The starting design is a 63-residue minibinder set against the CheB-type methylesterase domain of the protein-glutamate methylesterase/protein-glutamine glutaminase from Pectobacterium atrosepticum. All structures and outcomes here are computed predictions, with no experiment behind them.

Target sequence: LLSSEKLIAIGASTGGTEAIRHVLQPLPPTSPALLITQHMPPGFTKSFAERLNKLCQITVKEAEDGERVLPGHAYIAPGARHLELARSGANYQVRLNDGPPVNRHRPSVDVLFRSVAQYAGRNAVGVILTGMGNDGAAGMLELHQAGAYTLAQNEASCVVFGMPREAIAMGGVDEVVDLHQVSQRMLAQISAG

Starting binder sequence: MTFDDYDPEEQEKLRKNVRKQIKENKEKLRKGKITQEEFERYIAFLESMEFVEVKDGIITVRQ

Predicted starting complex, target first:
């Protein structure tokens, strides 16, 4: 079970739904669990997750409060609710919280990344993808400081090079990668650790 | 993923949802429950997904 505690956290905004598809589609069913916050209003996250589920070998779903975080599954934050990692004994669990917007977003990438830093630390890989603004930059620094390996999408492949630029500038990014390499690089770091 | 990446049944559900939510968000803006900036961000999201086209201030739901 200790080896199954590795996980990936992904944050994205403008252009992120396509970026997330590119990252998830190559993943085998043996992949670690993924927790994903895409800035998205309520009413769209379920259809987005369901479409990804049809396209991927892994299971993709809108996250439900209190469910176990399982390998081979991607959990997408519901619009209007923050997604957090929590721990229940030896297991990781989804927590949804209805707190106020962070960085003017709910779900916020910072909320996800901070919880992953707290409960997974060096067992996590953090990934920040295309998006406007700076949400996720502070949380990625916290992931980095907690020992997680951190990736940012490069400028050439972003629709909007905002959130990755801010994360890089803050000093929390270990590796800058092109979108088409993100899945390979994040899995390599899961295996290396 | 944009509008064309969904299958026809999903597309129809999205069109209905988009029309409903635009109406709801316009009402929230009128009542002061959201700001102009929040409304514009919402519309920008829809446009980025190609769920709508915005031209000369007119929002048209994708057919």
């Amino acid at each position: 079970l200790l080896s199954s505690e590795k996980l990936i956290a992904i944050g994205a905004s403008t252009g992120g739904t396509e970026a997330i598809r590119h990252v998830l589609q190559p993943l085998p069913p043996t992949s670690p669990a993924l927790l994903i916050t895409q800035h998205m209003p309520p009413g769209f996250t379920k259809s987005f997750a369901e479409r990804l589920n049809k396209l991927c070998q892994i299971t993709v779903k809108e996250a439900e409060d209190g469910e176990r975080v399982l390998p081979g599954h991607a959990y997408i934050a519901p619009g209007a609710r923050h997604l957090e990692l929590a721990r229940s004994g030896a297991n990781y669990q989804v927590r949804l919280n209805d707190g106020p917007p962070v960085n003017r977003h709910r779900p916020s990438v910072d909320v996800l990344f901070r919880s992953v830093a707290q409960y997974a630390g060096r067992n996590a890989v953090g990934v920040i993808l295309t998006g406007m603004g700076n949400d996720g930059a502070a949380g990625m620094l916290e992931l980095h400081q907690a020992g997680a390996y951190t990736l940012a999408q490069n400028e050439a492949s972003c629709v909007v090079f905002g959130m990755p630029r801010e994360a890089i500038a803050m000093g929390g990014v270990d590796e800058v990668v092109d979108l088409h390499q993100v899945s390979q690089r994040m899995l390599a770091q899961i295996s290396a650790g | 993923m944009t509008f064309d990446d969904y299958d026809p049944e999903e597309q129809e559900k999205l069109r209905k949802n988009v029309r409903k939510q635009i109406k709801e968000n316009k009402e929230k803006l009128r009542k002061g429950k959201i700001t102009q900036e929040e409304f514009e961000r919402y519309i920008a999201f829809l446009e980025s997904m190609e769920f709508v086209e915005v031209k000369d201030g007119i929002i048209t739901v994708r057919q």

Residues belong to the binder unless marked as the target's. The binder's opening loop lies against target helices, with M1 nestled among target T17, R21, F48, R51 and L52, and Y6 resting on target S47 and R51. Nearby, D7 and E10 form salt bridges with target R51 and K54.

The binder's two helices meet a target loop. L14, V18 and Q21 from the first helix, F45 and L46 from the second, and the loop residue F51 all gather around target F44. E37 adds a salt bridge to target R104.

Each variant is made from the best design so far, called the baseline, and compared with it.

## Variant 1

What happens when M1R and D7W enter the opening loop?

Predicted binding is greatly reduced, and the binder has no reliable placement. Arginine brings positive charge to a site flanked by target R21 and R51, while tryptophan cannot keep the salt bridges of D7. Either could be responsible.

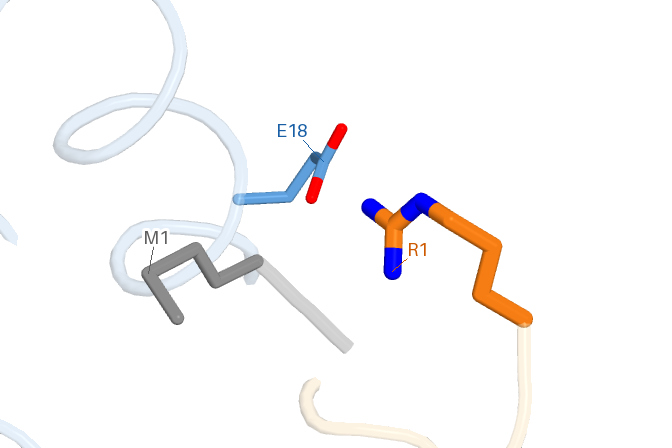
M1R with target E18, the old binder laid onto the new pose, showing the old side chain in gray, the new in orange and the target in blue. Dashes in these pictures mark polar contacts in a single prediction; the description keeps to bonds found in a majority of the models.

## Variant 2

How do L14I and Q21S, both in the first helix, affect the design?

They reduce predicted binding. Leucine lay against target F44, whereas isoleucine only grazes target S47. Serine still touches target F44 but lacks glutamine's hydrogen bond to the backbone of target P42. The combined loss of contact with this loop may explain the decline, and the baseline stays.

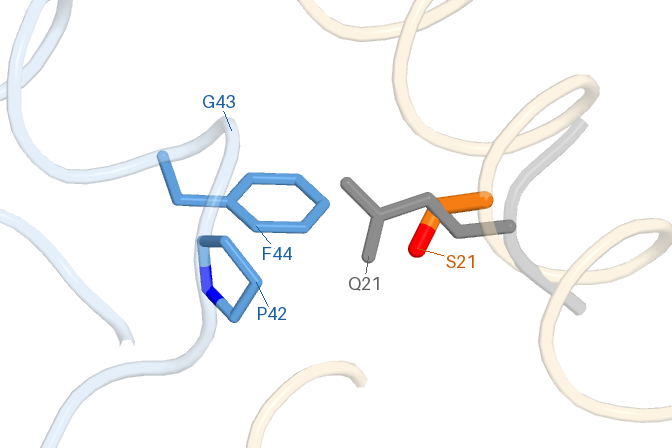
Q21S beside target P42, G43 and F44.

## Variant 3

What follows from D7R in the opening loop and R41Q in the second helix?

Predicted binding is reduced, and the binder sits differently. Q41 rests on target P41 and P42, removing a positive charge that lay near target R104. R7 pairs with target E155 in place of target R51 and K54, so the charge reversal plausibly disrupts the original arrangement.

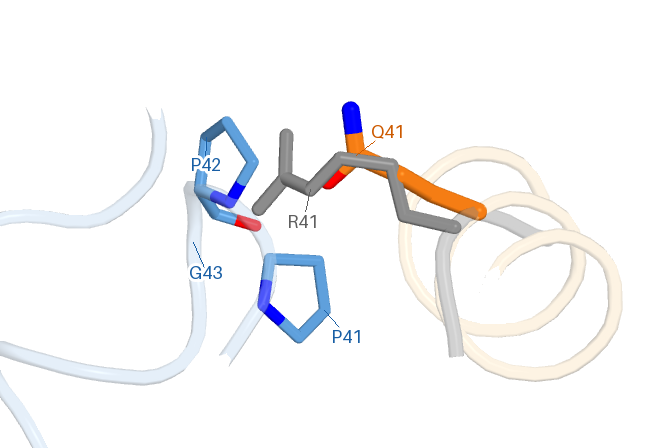
R41Q with target P41, P42 and G43, the old binder laid onto the new pose.

## Variant 4

Suppose methionine and tyrosine trade places, through M1Y and Y42M. What results?

Predicted binding is sharply reduced, with no dependable pose. The pair replaces a flexible side chain among the target helices with a rigid, polar-tipped ring, and removes the ring that lay on target P41. Their separate effects cannot be read from this result.

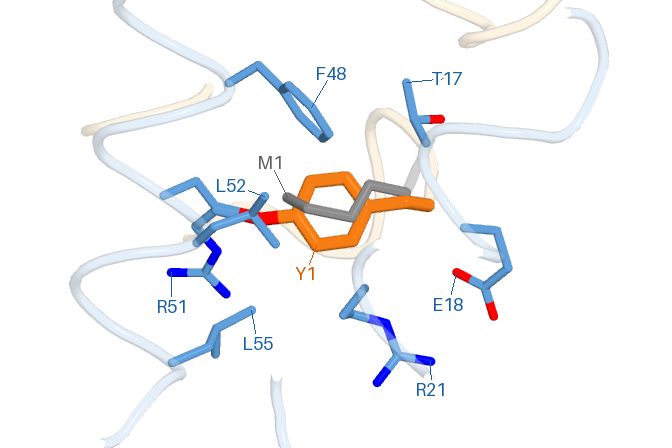
M1Y among target T17, E18, R21, F48, R51, L52 and L55.

## Variant 5

How does the opening loop respond to M1W and D5H?

Predicted binding is essentially unchanged. Tryptophan covers methionine's site and extends to target E18 and L55. Histidine removes a negative charge near target E18 while the backbone hydrogen bond to target R51 persists. The site evidently has room for a large ring, but the pair offers no advantage and is not kept.

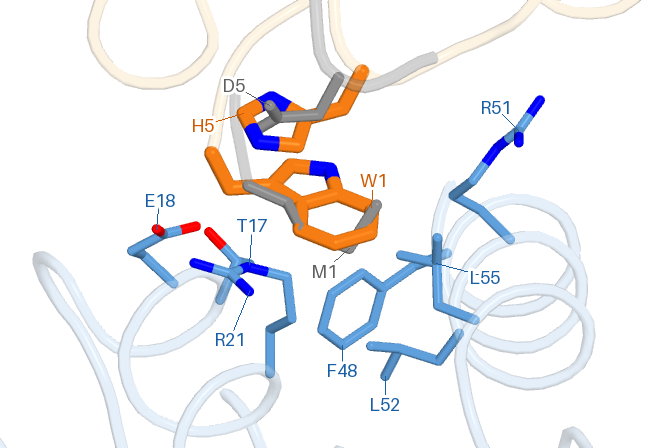
M1W and D5H with target T17, E18, R21, F48, R51, L52 and L55.

## Variant 6

What does Q21S do when paired with Y42F in the second helix?

Predicted binding is improved, and this variant becomes the baseline. S21 again gives up the hydrogen bond to target P42 while touching target F44. F42 keeps a ring against target P41 without tyrosine's hydroxyl. A less polar ring may suit that proline surface, though the contacts do not clearly explain the gain.

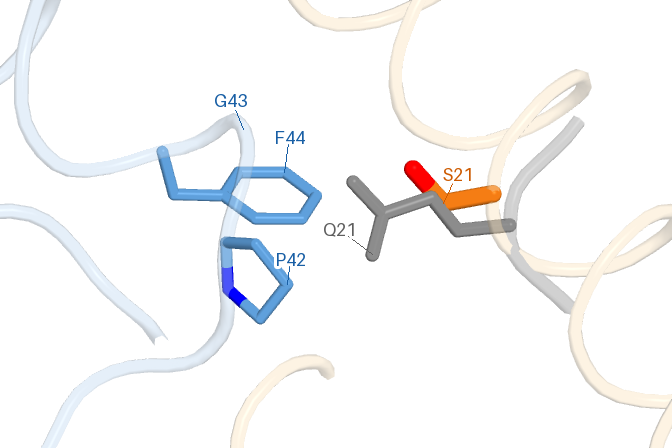
Q21S next to target P42, G43 and F44.

## Variant 7

Where do Y6M in the opening loop and N17R in the first helix lead?

They lead to much reduced predicted binding and an uncertain pose. Y6 offered a flat face to target S47 and R51, and N17 hydrogen-bonded to the backbone of target G43. Methionine lacks that face, and arginine may be too long for so close an approach.

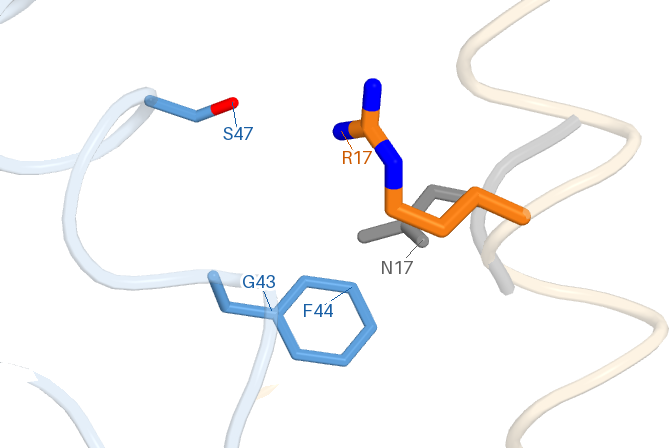
N17R near target G43, F44 and S47.

## Variant 8

What comes of combining L14I with K55N, a swap in the binder's strand?

Predicted binding is greatly reduced. L14 only brushes target F44 and S47 in this baseline, and I14 brushes just the latter. Position 55 makes no lasting contact with the target either way. R41 loses a hydrogen bond to target H105, but such small changes do not account for so large a drop.

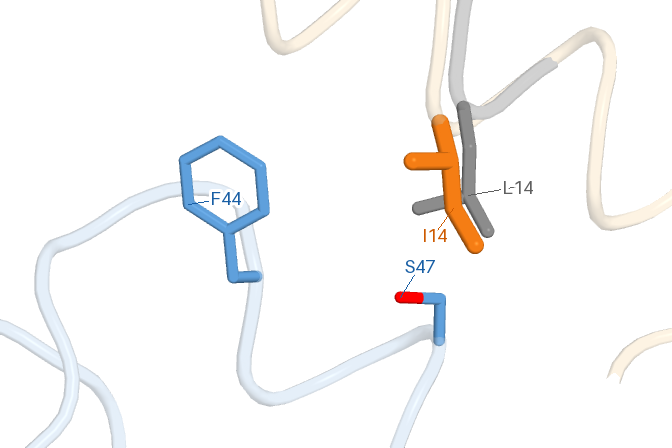
L14I beside target F44 and S47.

## Variant 9

How does the first helix fare with N17I and V18A?

Predicted binding is about the same, so the baseline stands. Isoleucine trades the hydrogen bond to target G43 for packing against target G43 and F44, while alanine scarcely reaches the ring that valine touched. Elsewhere, L14 regains target F44, but E37 and R41 lose their bonds to target R104 and H105. Gains and losses may cancel.

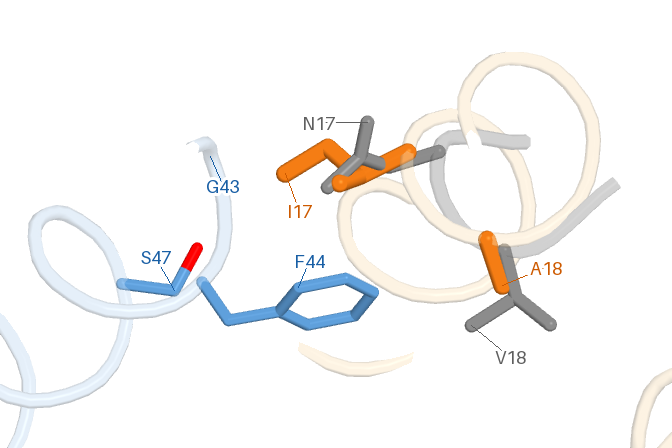
N17I and V18A with target G43, F44 and S47.

## Variant 10

What is the effect of Y6S together with E10Q?

Predicted binding is severely reduced, and no convincing pose emerges. Serine cannot cover target S47 and R51 as tyrosine did, and neutral glutamine cannot form salt bridges with target R51 and K54. Both swaps withdraw support from the same target helix, which probably matters for holding the binder in place.

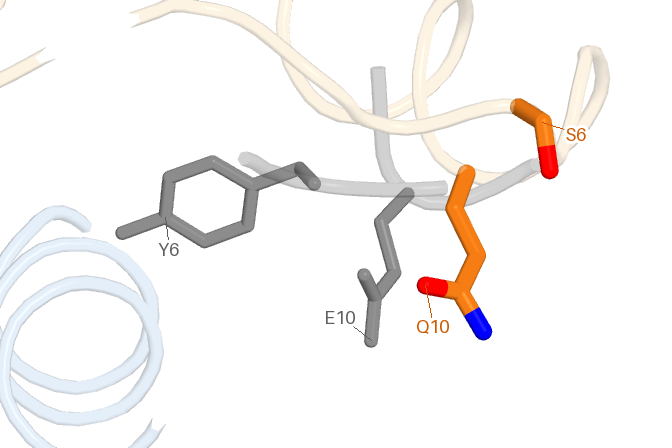
Y6S and E10Q, the old binder laid onto the new pose, with no target residue near enough to draw.

## Variant 11

What if the second helix takes S48E and M49H?

Predicted binding is improved, and both swaps join the baseline. Serine had no steady partner, but the longer glutamate reaches target T14 and hydrogen-bonds to the backbone of target G15. Histidine keeps methionine's contact with target T17 and adds a hydrogen bond. This patch of threonines and backbone seems to suit polar partners with enough reach.

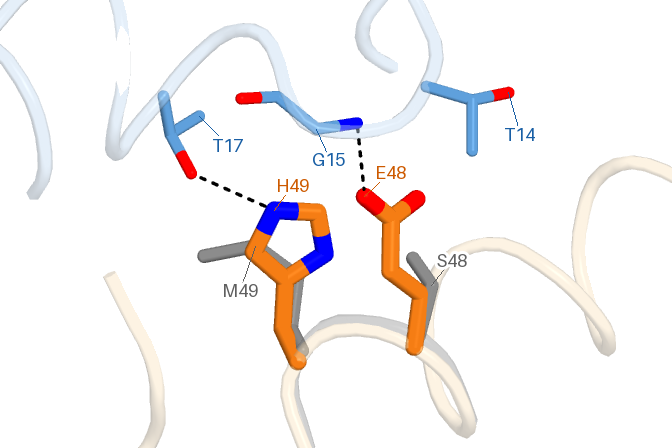
S48E and M49H with target T14, G15 and T17.

## Variant 12

How does M1L perform alongside the reversal E48S?

Predicted binding is slightly reduced. Leucine keeps most of methionine's contacts but misses target L52. Serine lets go of target T14 and G15, and H49 no longer packs against target T17. This fits a modest contribution from E48, without isolating it.

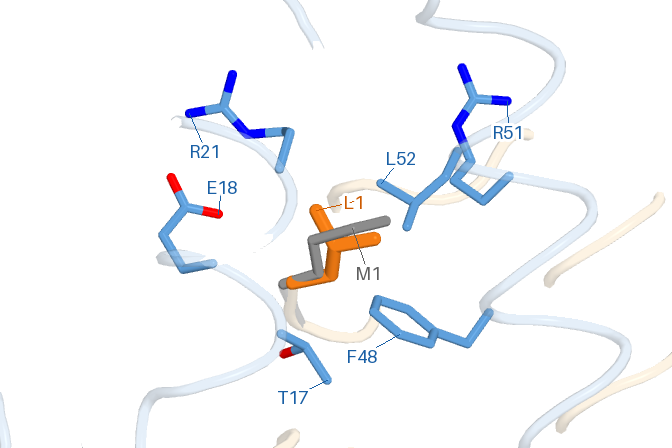
M1L among target T17, E18, R21, F48, R51 and L52.

## Variant 13

What do two aromatic swaps in the first helix, E10W and V18F, bring about?

They leave predicted binding greatly reduced and the pose unresolved. Tryptophan removes the charge that paired with target R51 and K54. Phenylalanine may also crowd target F44, which the much smaller valine already reached.

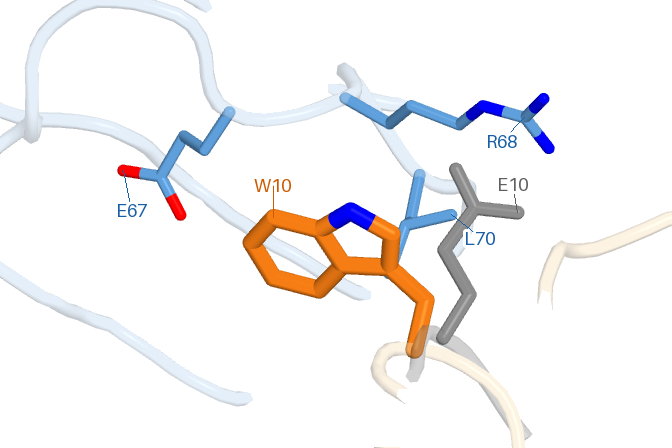
E10W with target E67, R68 and L70, the old binder laid onto the new pose.

## Variant 14

What changes with V18L in the first helix and R41H in the second?

Predicted binding is reduced. Leucine touches target F44 as valine did, but L14 loses its contact with that ring. Histidine makes no stable contact where arginine hydrogen-bonded to the backbone of target R104. Crowding at one site or lost reach at the other could be the cause.

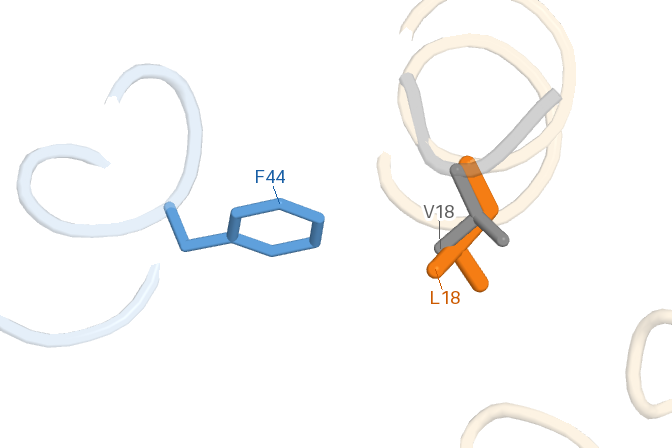
V18L beside target F44.

## Variant 15

What happens when M1L is paired with the reversal H49M?

Predicted binding is effectively unchanged, and the baseline remains. Leucine now reproduces methionine's packing, including target L52. M49 touches target T17 without histidine's hydrogen bond. Set beside variant 12, this hints that E48 matters more than H49.

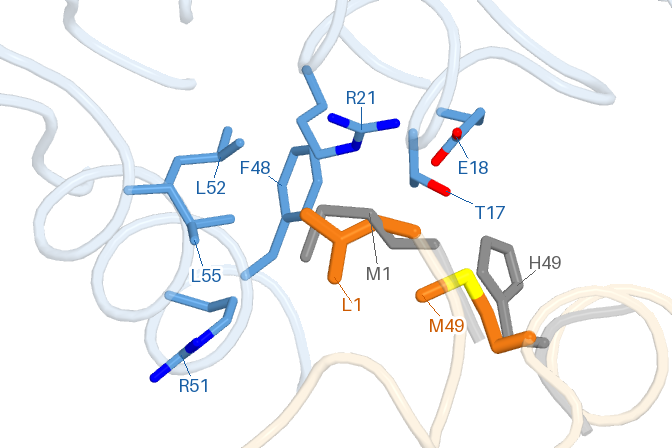
M1L and H49M with target T17, E18, R21, F48, R51, L52 and L55.

## Variant 16

How does the design respond to E48N and, in the following loop, F51Y?

Predicted binding is steeply reduced, with no trustworthy placement. Asparagine is shorter than glutamate and may fall short of target T14 and G15, while tyrosine adds a hydroxyl to a ring that met target F44. Because losing E48 costs little in variant 12, suspicion leans toward F51Y, though it is not tested alone.

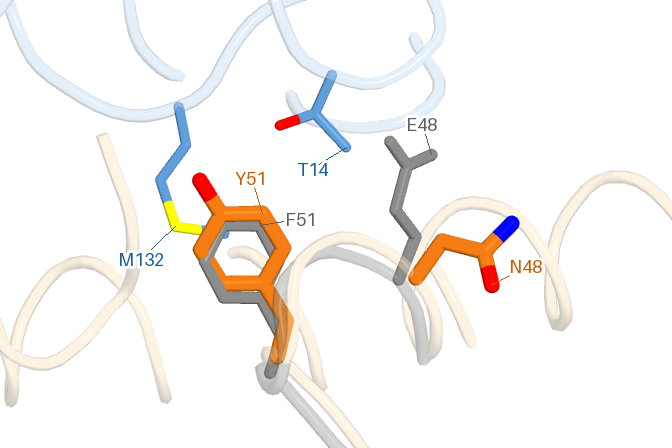
E48N and F51Y with target T14 and M132, the old binder laid onto the new pose.

## Variant 17

What results from putting L14I and V18A together in the first helix?

Predicted binding is improved, making this the baseline. I14 leaves target F44 but stays against target S47, and A18 still reaches target F44. N17 now packs against that ring too, and Y6 gains target F48. A smaller residue at 18 may let the helix settle in a way that accommodates isoleucine. Neither swap belongs to an earlier improvement, so context appears to matter.

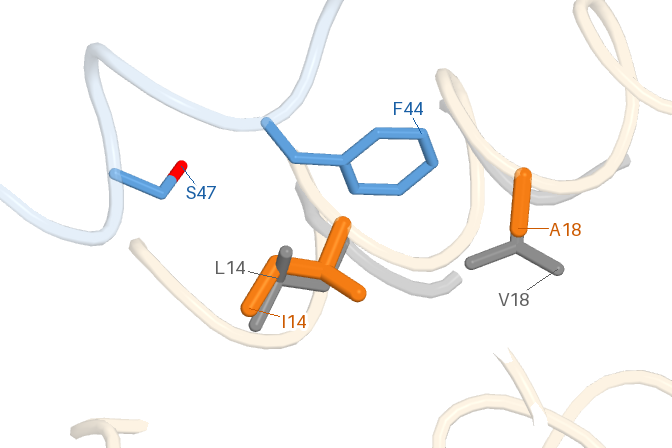
L14I and V18A beside target F44 and S47.

## Variant 18

What is the outcome of M1L with E10W?

Predicted binding is greatly reduced, and the binder cannot be placed with confidence. M1L is tolerated in variants 12 and 15, whereas every variant that replaces E10 loses its pose. The likelier cause is therefore tryptophan, which cannot keep the salt bridges to target R51 and K54.

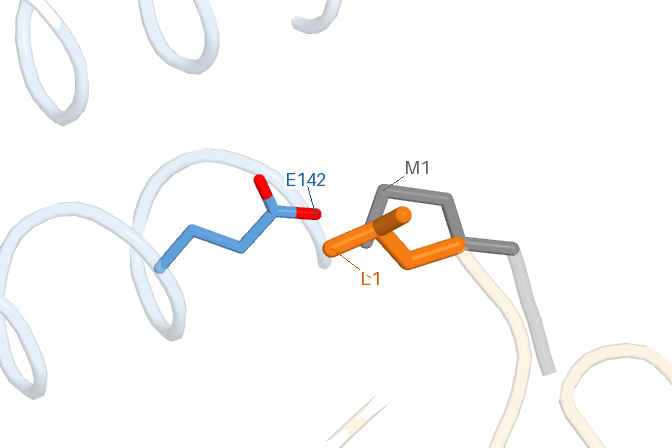
M1L with target E142, the old binder laid onto the new pose.

## What the target favors

The best design overall is variant 17, which carries L14I, V18A, Q21S, Y42F, S48E and M49H. Its predicted binding is greatly improved over the start, and its interface is modelled with confidence.

Final binder sequence: MTFDDYDPEEQEKIRKNARKSIKENKEKLRKGKITQEEFERFIAFLEEHEFVEVKDGIITVRQ

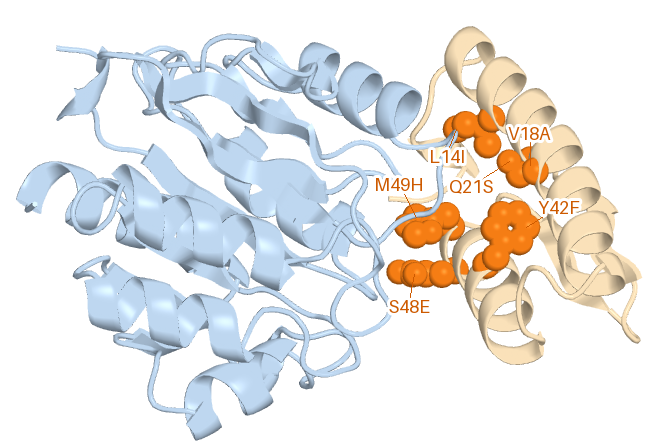
The final complex, with the target in pale blue, the binder in pale orange and side chains that differ from the start as orange spheres.

Along the target helices, the predictions favor acidic side chains at binder positions 7 and 10, facing target R51 and K54, with an aromatic ring at 6. Position 1 suits a hydrophobic residue against target F48 and L52: methionine, leucine and tryptophan all fit.

Around target P41 and F44, they favor a nonpolar surround of F42, F45, L46 and F51, with a small residue at 18 accompanying I14. At the edges, they favor polar side chains that reach the target backbone, E48 for target G15 and R41 for target R104. Either histidine or methionine at 49 serves against target T17.

Because the swaps come in pairs, individual cautions are inferences. The predictions argue against removing the charges at 7 and 10 or the ring at 6, enlarging position 18, and placing arginine or tyrosine at 1, arginine at 17 or tyrosine at 51.